Nanobody variants against the flagellar protein FlbT

The target was the probable flagellum biosynthesis repressor protein FlbT from Sinorhizobium medicae.

Target sequence: MKSTLRISLKSGERIFVNGAVLRVDRKVAIEFLNDVTFLLENHVLQPEDATTPLRQLYFIAQMILINPEGADQSTSMFRKSIVMLVNCFRNDEVLAELKRIDGLVTQGRAFEALKAIRALYPIEDQILNAQEMTPATVEQIRKEIAPWR

Starting nanobody, numbered sequentially along the chain: QVQLVESGGGVVQPGRSLRLSCAASGFTSGFYSMGWYRQAPGKQRELVASIMTFGGGPNYADSVKGRFTISRDNSKNTMYLQMNSLKPEDTAVYYCATQKFIFFVLRQYWGQGTQVTVSS

Folding the sequences together gives this model.
């Protein structure tokens, strides 16, 4: 597998590593000497930015990883969301990946699920821009997945 | 800064109703959840009702299901707890709470609390 992974963090930048949130007080490089769960700041989605079906799914999966005290509730919502999305998308690649993403979350591998969802963003953008999923369907998904947004 | 101000508490007879309000100010990015908690003397603080940005619907403690209803008026940035069929067991200080997601961290904010007393 990867032997090591190096990342650079700017002064004041934060990182999530295996449940800990760290902030660095200067520019540093970190090398991971074994496999770890981590999120960079630019991988963290804010609630107001979860404006598409897959970004909404991403946010729910993100909270499973980041907020263990609420993980049961987020996992329940994640399962409901997967069911809805497989009924709404027509693209075969998206459907196959949604099944794989669901499997990853079920196995407790939310970090890998997040990576897989991000990889679908370009396809989702193409689908929405081409209106292959109607705005009415997008709004119905939002009402079901994020009713208080 | 997120600030929460509760109102609507008081003393009522069993079987009556009260409506609690929680006015939230400092609406910024990151809103994740809002809810009501209560704490009776000598007891642990417990969740009563909550709503989440990414939830299928409100969540209620078993002891209040069917009697209490949480709602939110987004235009007024106000959350409500309608409390019907009140019982002496509902006597507690009720707190409005919200969670704001700031990157990797949920930060919880609390109101000062409002007293609800149900006695004959």
């Amino acid at each position: 597998m990867k032997s090591t992974l190096r990342i650079s963090l700017k002064s004041g930048e934060r990182i999530f590593v295996n449940g800990a949130v760290l902030r660095v007080d200067r520019k540093v490089a970190i090398e991971f000497l074994n496999d770890v769960t981590f999120l960079l700041e630019n991988h963290v989605l804010q609630p107001e930015d979860a404006t598409t079906p897959l970004r909404q799914l991403y946010f729910i999966a993100q909270m499973i990883l980041i907020n263990p005290e609420g993980a049961d509730q987020s996992t329940s919502m994640f399962r409901k969301s997967i069911v809805m999305l497989v009924n709404c998308f027509r693209n075969d690649e998206v459907l196959a990946e949604l099944k794989r993403i669901d499997g990853l979350v079920t196995q407790g591998r939310a970090f890998e699920a997040l990576k897989a969802i991000r990889a679908l963003y370009p396809i989702e953008d193409q689908i929405l821009n081409a209106q292959e999923m109607t705005p009415a369907t997008v709004e119905q998904i939002r009402k079901e997945i994020a009713p208080w947004r | 800064q997120v600030q929460l101000v509760e109102s609507g508490g008081g003393v009522v007879q069993p079987g009556r109703s009260l409506r609690l309000s929680c006015a939230a100010s400092g609406f910024t990015s990151g809103f994740y959840s809002m809810g009501w908690y209560r704490q009776a003397p000598g007891k642990q603080r417990e969740l009563v009702a909550s709503i989440m940005t990414f939830g299928g619907g409100p969540n209620y403690a078993d002891s209040v299901k069917g009697r209490f209803t949480i709602s939110r008026d987004n235009s007024k940035n106000t959350m409500y707890l309608q409390m019907n069929s009140l019982k002496p067991e509902d006597t507690a200080v009720y707190y409005c709470a919200t969670q704001k997601f700031i990157f990797f961290v949920l930060r919880q904010y609390w109101g000062q609390g409002t007293q609800v007393t149900v006695s004959s």

All structures and outcomes were computed predictions of the interface, and none was checked by experiment.

The first round made Met52Leu in the nanobody's CDR2 and Phe103Lys in CDR3. Met52 had rested against target Gln73, and Phe103 against target Arg14 and Val44. The pair came out ahead in the prediction and became the template for further mutation. Leu52 kept its contact, while Lys103 made backbone hydrogen bonds with target Arg14 and Gln46 and a salt bridge to Glu41. These polar contacts may explain the gain.

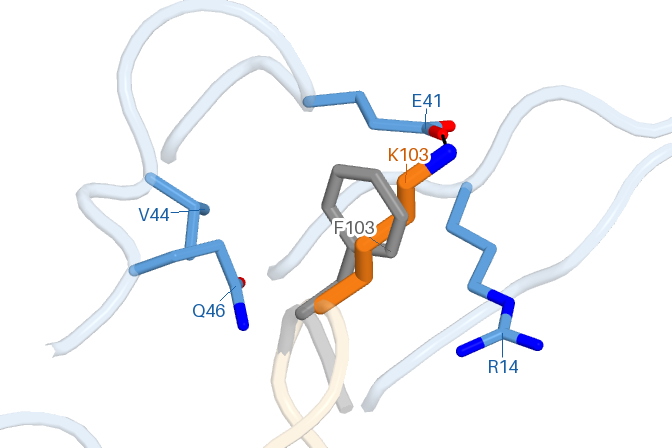
Phe103Lys near target Arg14, Glu41, Val44 and Gln46, with the old side chain gray, the new one orange and target residues blue. The close-ups each come from a single predicted structure, whose polar contacts are dashed; the text goes by what most predictions agree on, which may be fewer bonds.

Round two tried Ser33Arg in CDR1, where serine had no steady partner. It fell behind. Arg33 hydrogen-bonded to target Gln73, but the binder shifted and its Tyr32 and Leu52 lost contacts, perhaps outweighing the new bond.

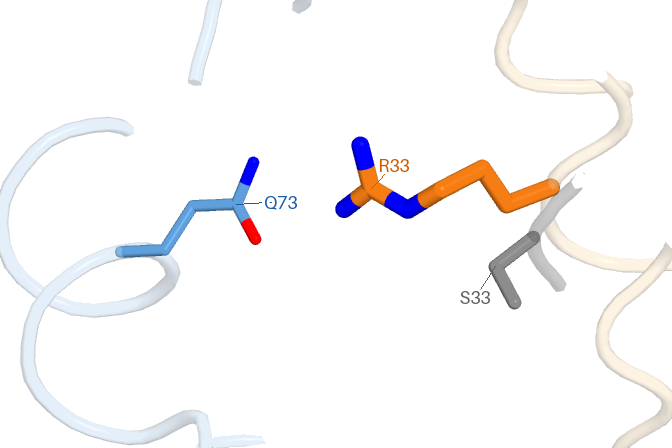
Ser33Arg beside target Gln73.

Round three paired Tyr32Phe with Lys103Gly. Tyr32 had lain against target Phe59 and Met63, and Lys103 had supplied the salt bridge. The prediction put this variant far behind. It could not be placed reliably on the target, so the loss of the hydroxyl, the lysine or both might have been responsible.

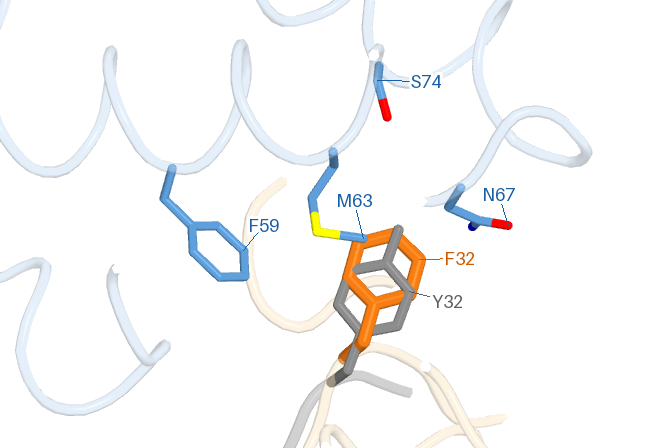
Tyr32Phe near target Phe59, Met63, Asn67 and Ser74.

In round four, Tyr32Phe accompanied Ser29Phe, which replaced a CDR1 serine that grazed target Glu48. Again the result was far behind, with no dependable binding geometry. Suspicion fell on the shared Tyr32Phe, although it was never tested alone.

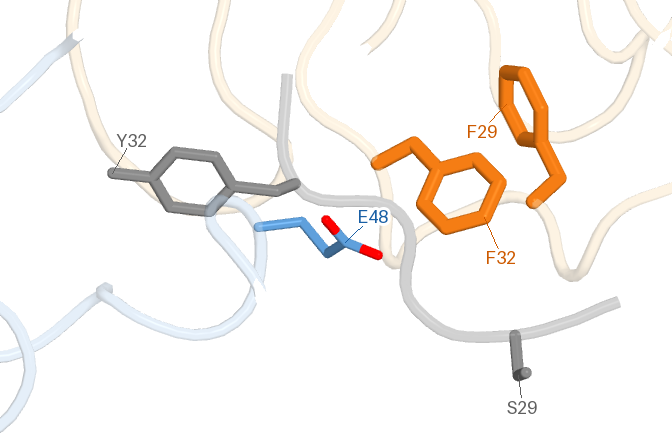
Tyr32Phe and Ser29Phe with target Glu48, the old binder overlaid on the new pose.

Round five combined Ser33Arg with Leu106Val, shortening a CDR3 side chain that touched target Met63 and Asn67. This variant came out far ahead, and both mutations entered the template. The binder repositioned, with Arg33 hydrogen-bonding to target Gln73 and Ser74 and lying against Met77. Framework residues Tyr37 and Leu47 also reached Gln73, while Val106 retained only Asn67. Since Arg33 alone had fallen behind, the smaller valine probably allowed a fit in which arginine could engage this helix.

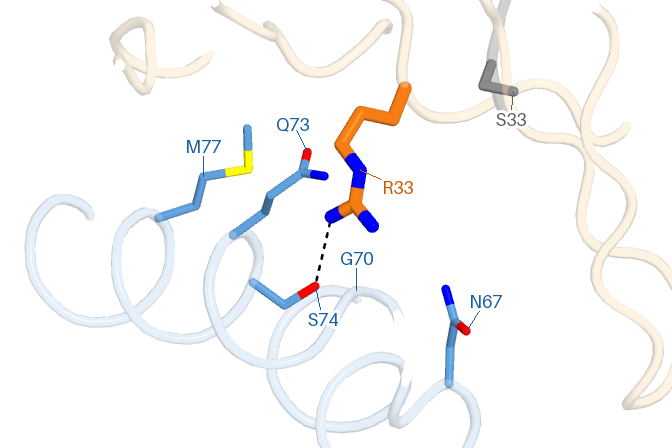
Ser33Arg near target Gln73, Ser74 and Met77.

Round six introduced Ser50His and Phe54Val in CDR2. Ser50 had hydrogen-bonded to target Gln73, and Phe54 had nestled among target Pro47, Ala50, Gln56, Phe59 and Ile60. The pair trailed the template. His50 touched Gln73 without the bond, Val54 missed Ala50 and Ile60, and binder Arg33 lost several contacts. Either mutation could have loosened the fit.

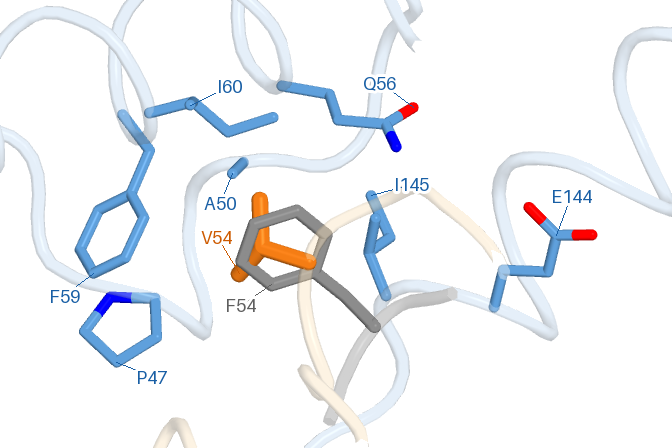
Phe54Val near target Pro47, Ala50, Gln56, Phe59 and Ile60.

Round seven changed the same ring through Phe54Ile and added Gly55Asn at a glycine that brushed target Glu144. The variant landed far behind. Asn55 bonded to Glu144 backbone to backbone, but Ile54 lost target Pro47, Ala50 and Gln56, and binder Arg33 left target Ser74 and Met77. New backbone bonds apparently could not replace those contacts.

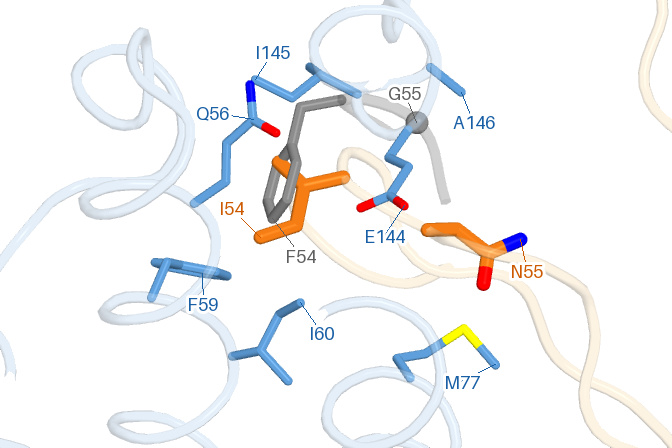
Phe54Ile and Gly55Asn near target Phe59, Ile60, Glu144 and Ile145.

In round eight, Phe54His came with Gly30Val, at a CDR1 glycine that made a backbone hydrogen bond to target Glu48. This too was far behind in the prediction. In a shifted complex, Val30 touched target Pro47 instead, and His54 lay by target Ile60, Ser74 and Met77. Added bulk at 30 or a more polar ring at 54 may have displaced the loops.

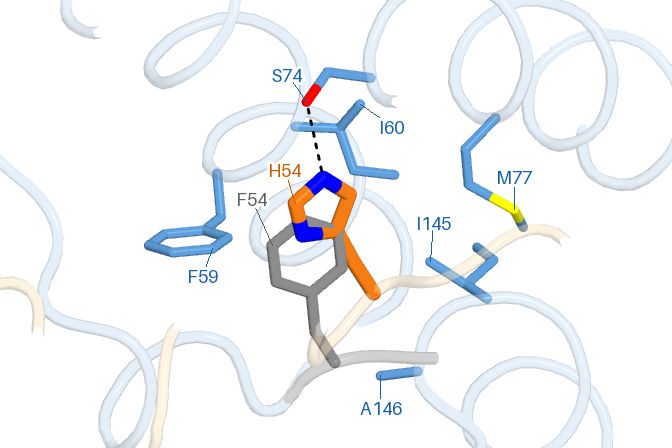
Phe54His near target Ile60, Ser74 and Met77, the old binder overlaid on the new pose.

Round nine made Ser29Met and Val106Tyr, at residues adjoining target Glu48 and Asn67, respectively. The pair finished far behind and had no reliable placement. Both side chains grew, so crowding was plausible, but there were no contacts to confirm it.

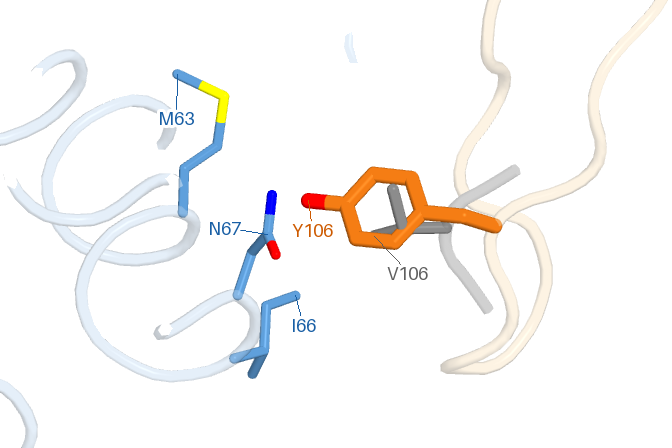
Val106Tyr near target Met63, Ile66 and Asn67.

Round ten brought Arg33Trp and Phe54Leu, replacing the arginine on target Gln73, Ser74 and Met77 and the ring beside target Phe59 and Ile60. The template stayed far ahead. Trp33 kept only a bond to Gln73, and binder Tyr37 and Leu47 lost that residue. Leu54 preserved most of the ring's contacts, which suggested that the greater damage lay around position 33.

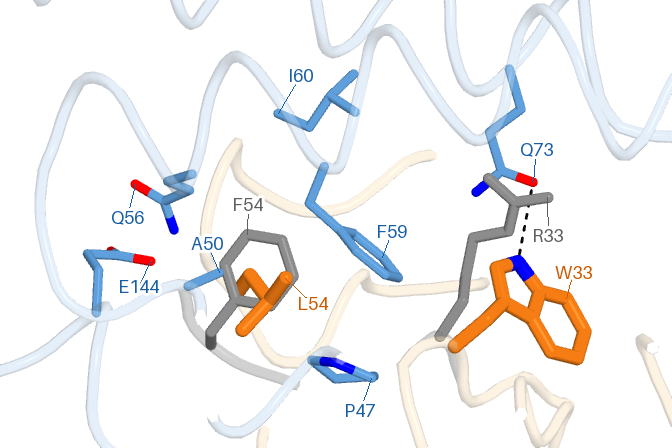
Phe54Leu and Arg33Trp near target Gln56, Phe59, Ile60 and Gln73.

Round eleven tested Gly57Ile alone, at a CDR2 position that scarcely reached target Lys80. It came out ahead and was carried forward. Ile57 settled against target Met77, Lys80, Ser81 and Met84, although binder Phe54 lost a backbone bond to target Gln56. The branched hydrocarbon probably helped by covering methionines on a helical surface that glycine had left open.

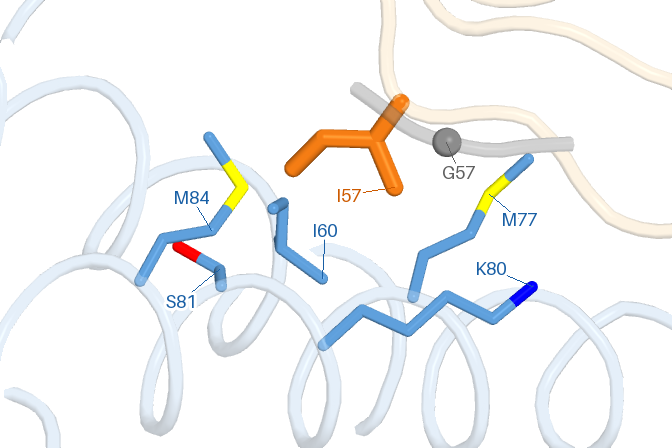
Gly57Ile near target Met77, Lys80, Ser81 and Met84.

Round twelve joined Ser29Lys to Phe54Leu. Ser29 now hydrogen-bonded to target Glu48, and Phe54 touched target Ala50, Gln56, Phe59 and Ile60. The prediction was about level, and the template was kept. Lys29 met Glu48 without a salt bridge, while Leu54 lost Phe59 and Ile60 but reached target Pro47 and Pro147. Binder Lys103 regained a salt bridge to target Glu41 that had lapsed, so gains and losses may have balanced.

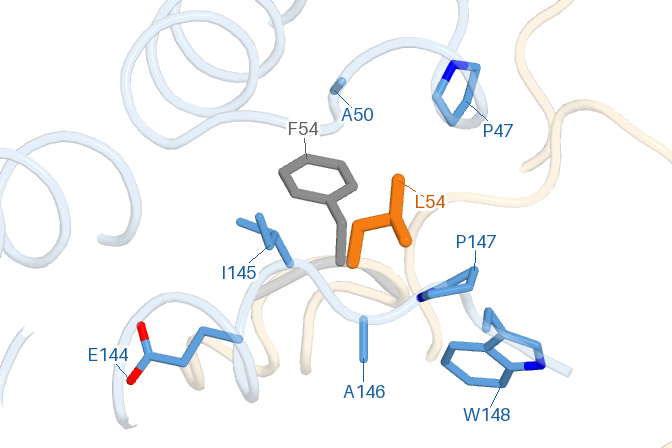
Phe54Leu near target Pro47, Ala50 and Pro147.

In round thirteen, Gly30Met replaced the glycine whose backbone bonded to target Glu48. It dropped far behind. Met30 leaned on Glu48, but the hydrogen bonds from binder positions 29 and 30 both disappeared. As the earlier valine had hinted, a bulky side chain here seemed to disrupt the backbone's approach.

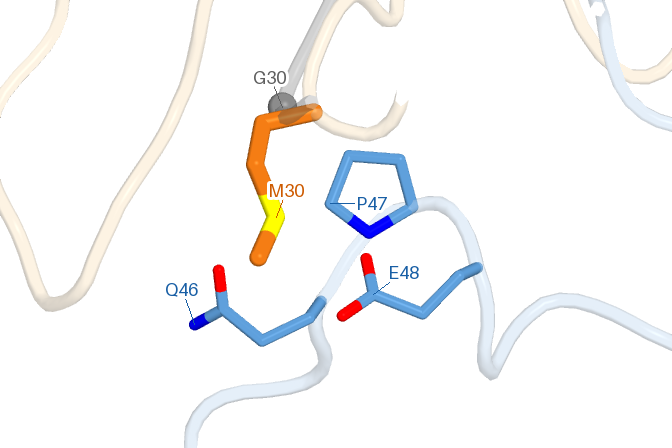
Gly30Met near target Gln46, Pro47 and Glu48.

Round fourteen combined Arg33Met, at the arginine bonded to target Gln73 and Ser74, with Phe101Leu in CDR3. Phe101 had sat among target Val44, Gln46, Phe59, Gln62, Met63 and Ile66. The variant came out behind. Met33 preserved packing but no hydrogen bonds, and Leu101 reached only Phe59 and Met63. Either loss could account for the decline.

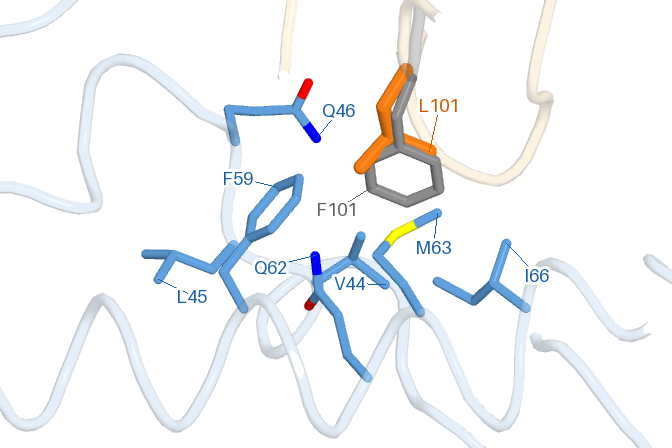
Phe101Leu near target Val44, Phe59, Gln62, Met63 and Ile66.

Round fifteen made Ile102Leu at a CDR3 residue that only skimmed target Gln46. Variant and template roughly tied, and isoleucine stayed. Leu102 was equally peripheral, which probably explained why exchanging isomers mattered little.

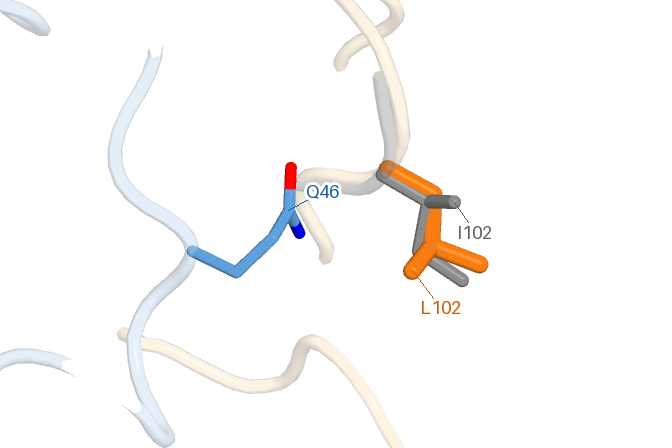
Ile102Leu beside target Gln46.

Round sixteen paired Ser29Phe with Lys103Gly. Ser29 had bonded to target Glu48, while Lys103 lay against target Arg14, despite their like charges, and made a backbone bond to target Gln46. The prediction left the pair far behind, without a trustworthy complex. A lost serine bond or a more flexible CDR3 might have contributed, but the two could not be separated.

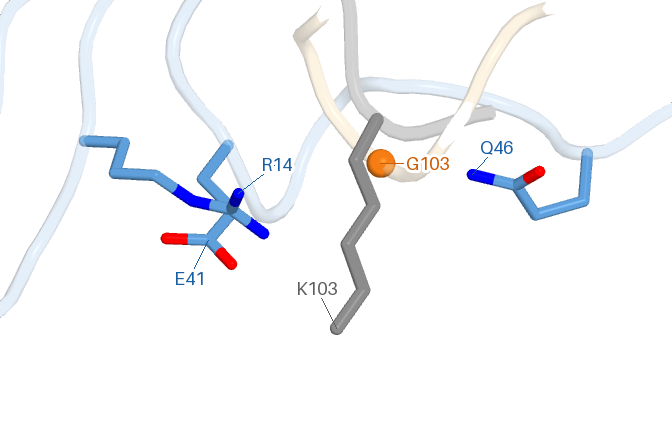
Lys103Gly near target Arg14, Glu41 and Gln46.

The best design was the template from round eleven, carrying Ser33Arg, Met52Leu, Gly57Ile, Phe103Lys and Leu106Val. It came out far ahead of the start, with a confidently predicted interface.

Final sequence: QVQLVESGGGVVQPGRSLRLSCAASGFTSGFYRMGWYRQAPGKQRELVASILTFGGIPNYADSVKGRFTISRDNSKNTMYLQMNSLKPEDTAVYYCATQKFIKFVVRQYWGQGTQVTVSS

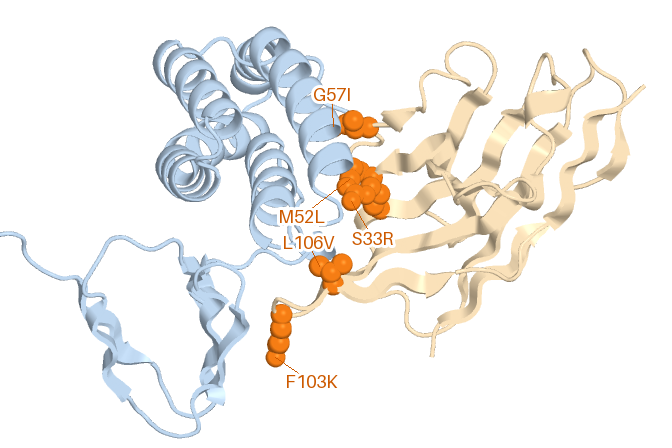
The final complex, with the target pale blue, the binder pale orange and side chains that differ from the start as orange spheres.

Overall, the predictions favored a binder with broad hydrophobic contact. Its Tyr32, Phe54 and Phe101 gathered around target Phe59, its Ile57 covered target Met77 and Met84, and its Phe104, never varied, lay on the strands around target Phe16. Polar contacts completed the fit, with binder Ser29 and Gly30 holding target Glu48, and binder Arg33, Tyr37 and Ser50 converging on target Gln73. Arginine at 33 was favored when accompanied by the small Val106, and lysine at 103 was favored together with Leu52.

The predictions argued most directly against bulk at binder position 30. Paired mutations also cautioned against phenylalanine or methionine at 29, phenylalanine at 32, glycine at 103, tyrosine at 106, and replacing Arg33 or Phe101. At position 54, leucine was the only substitute for the aromatic ring in any variant that kept pace with the template.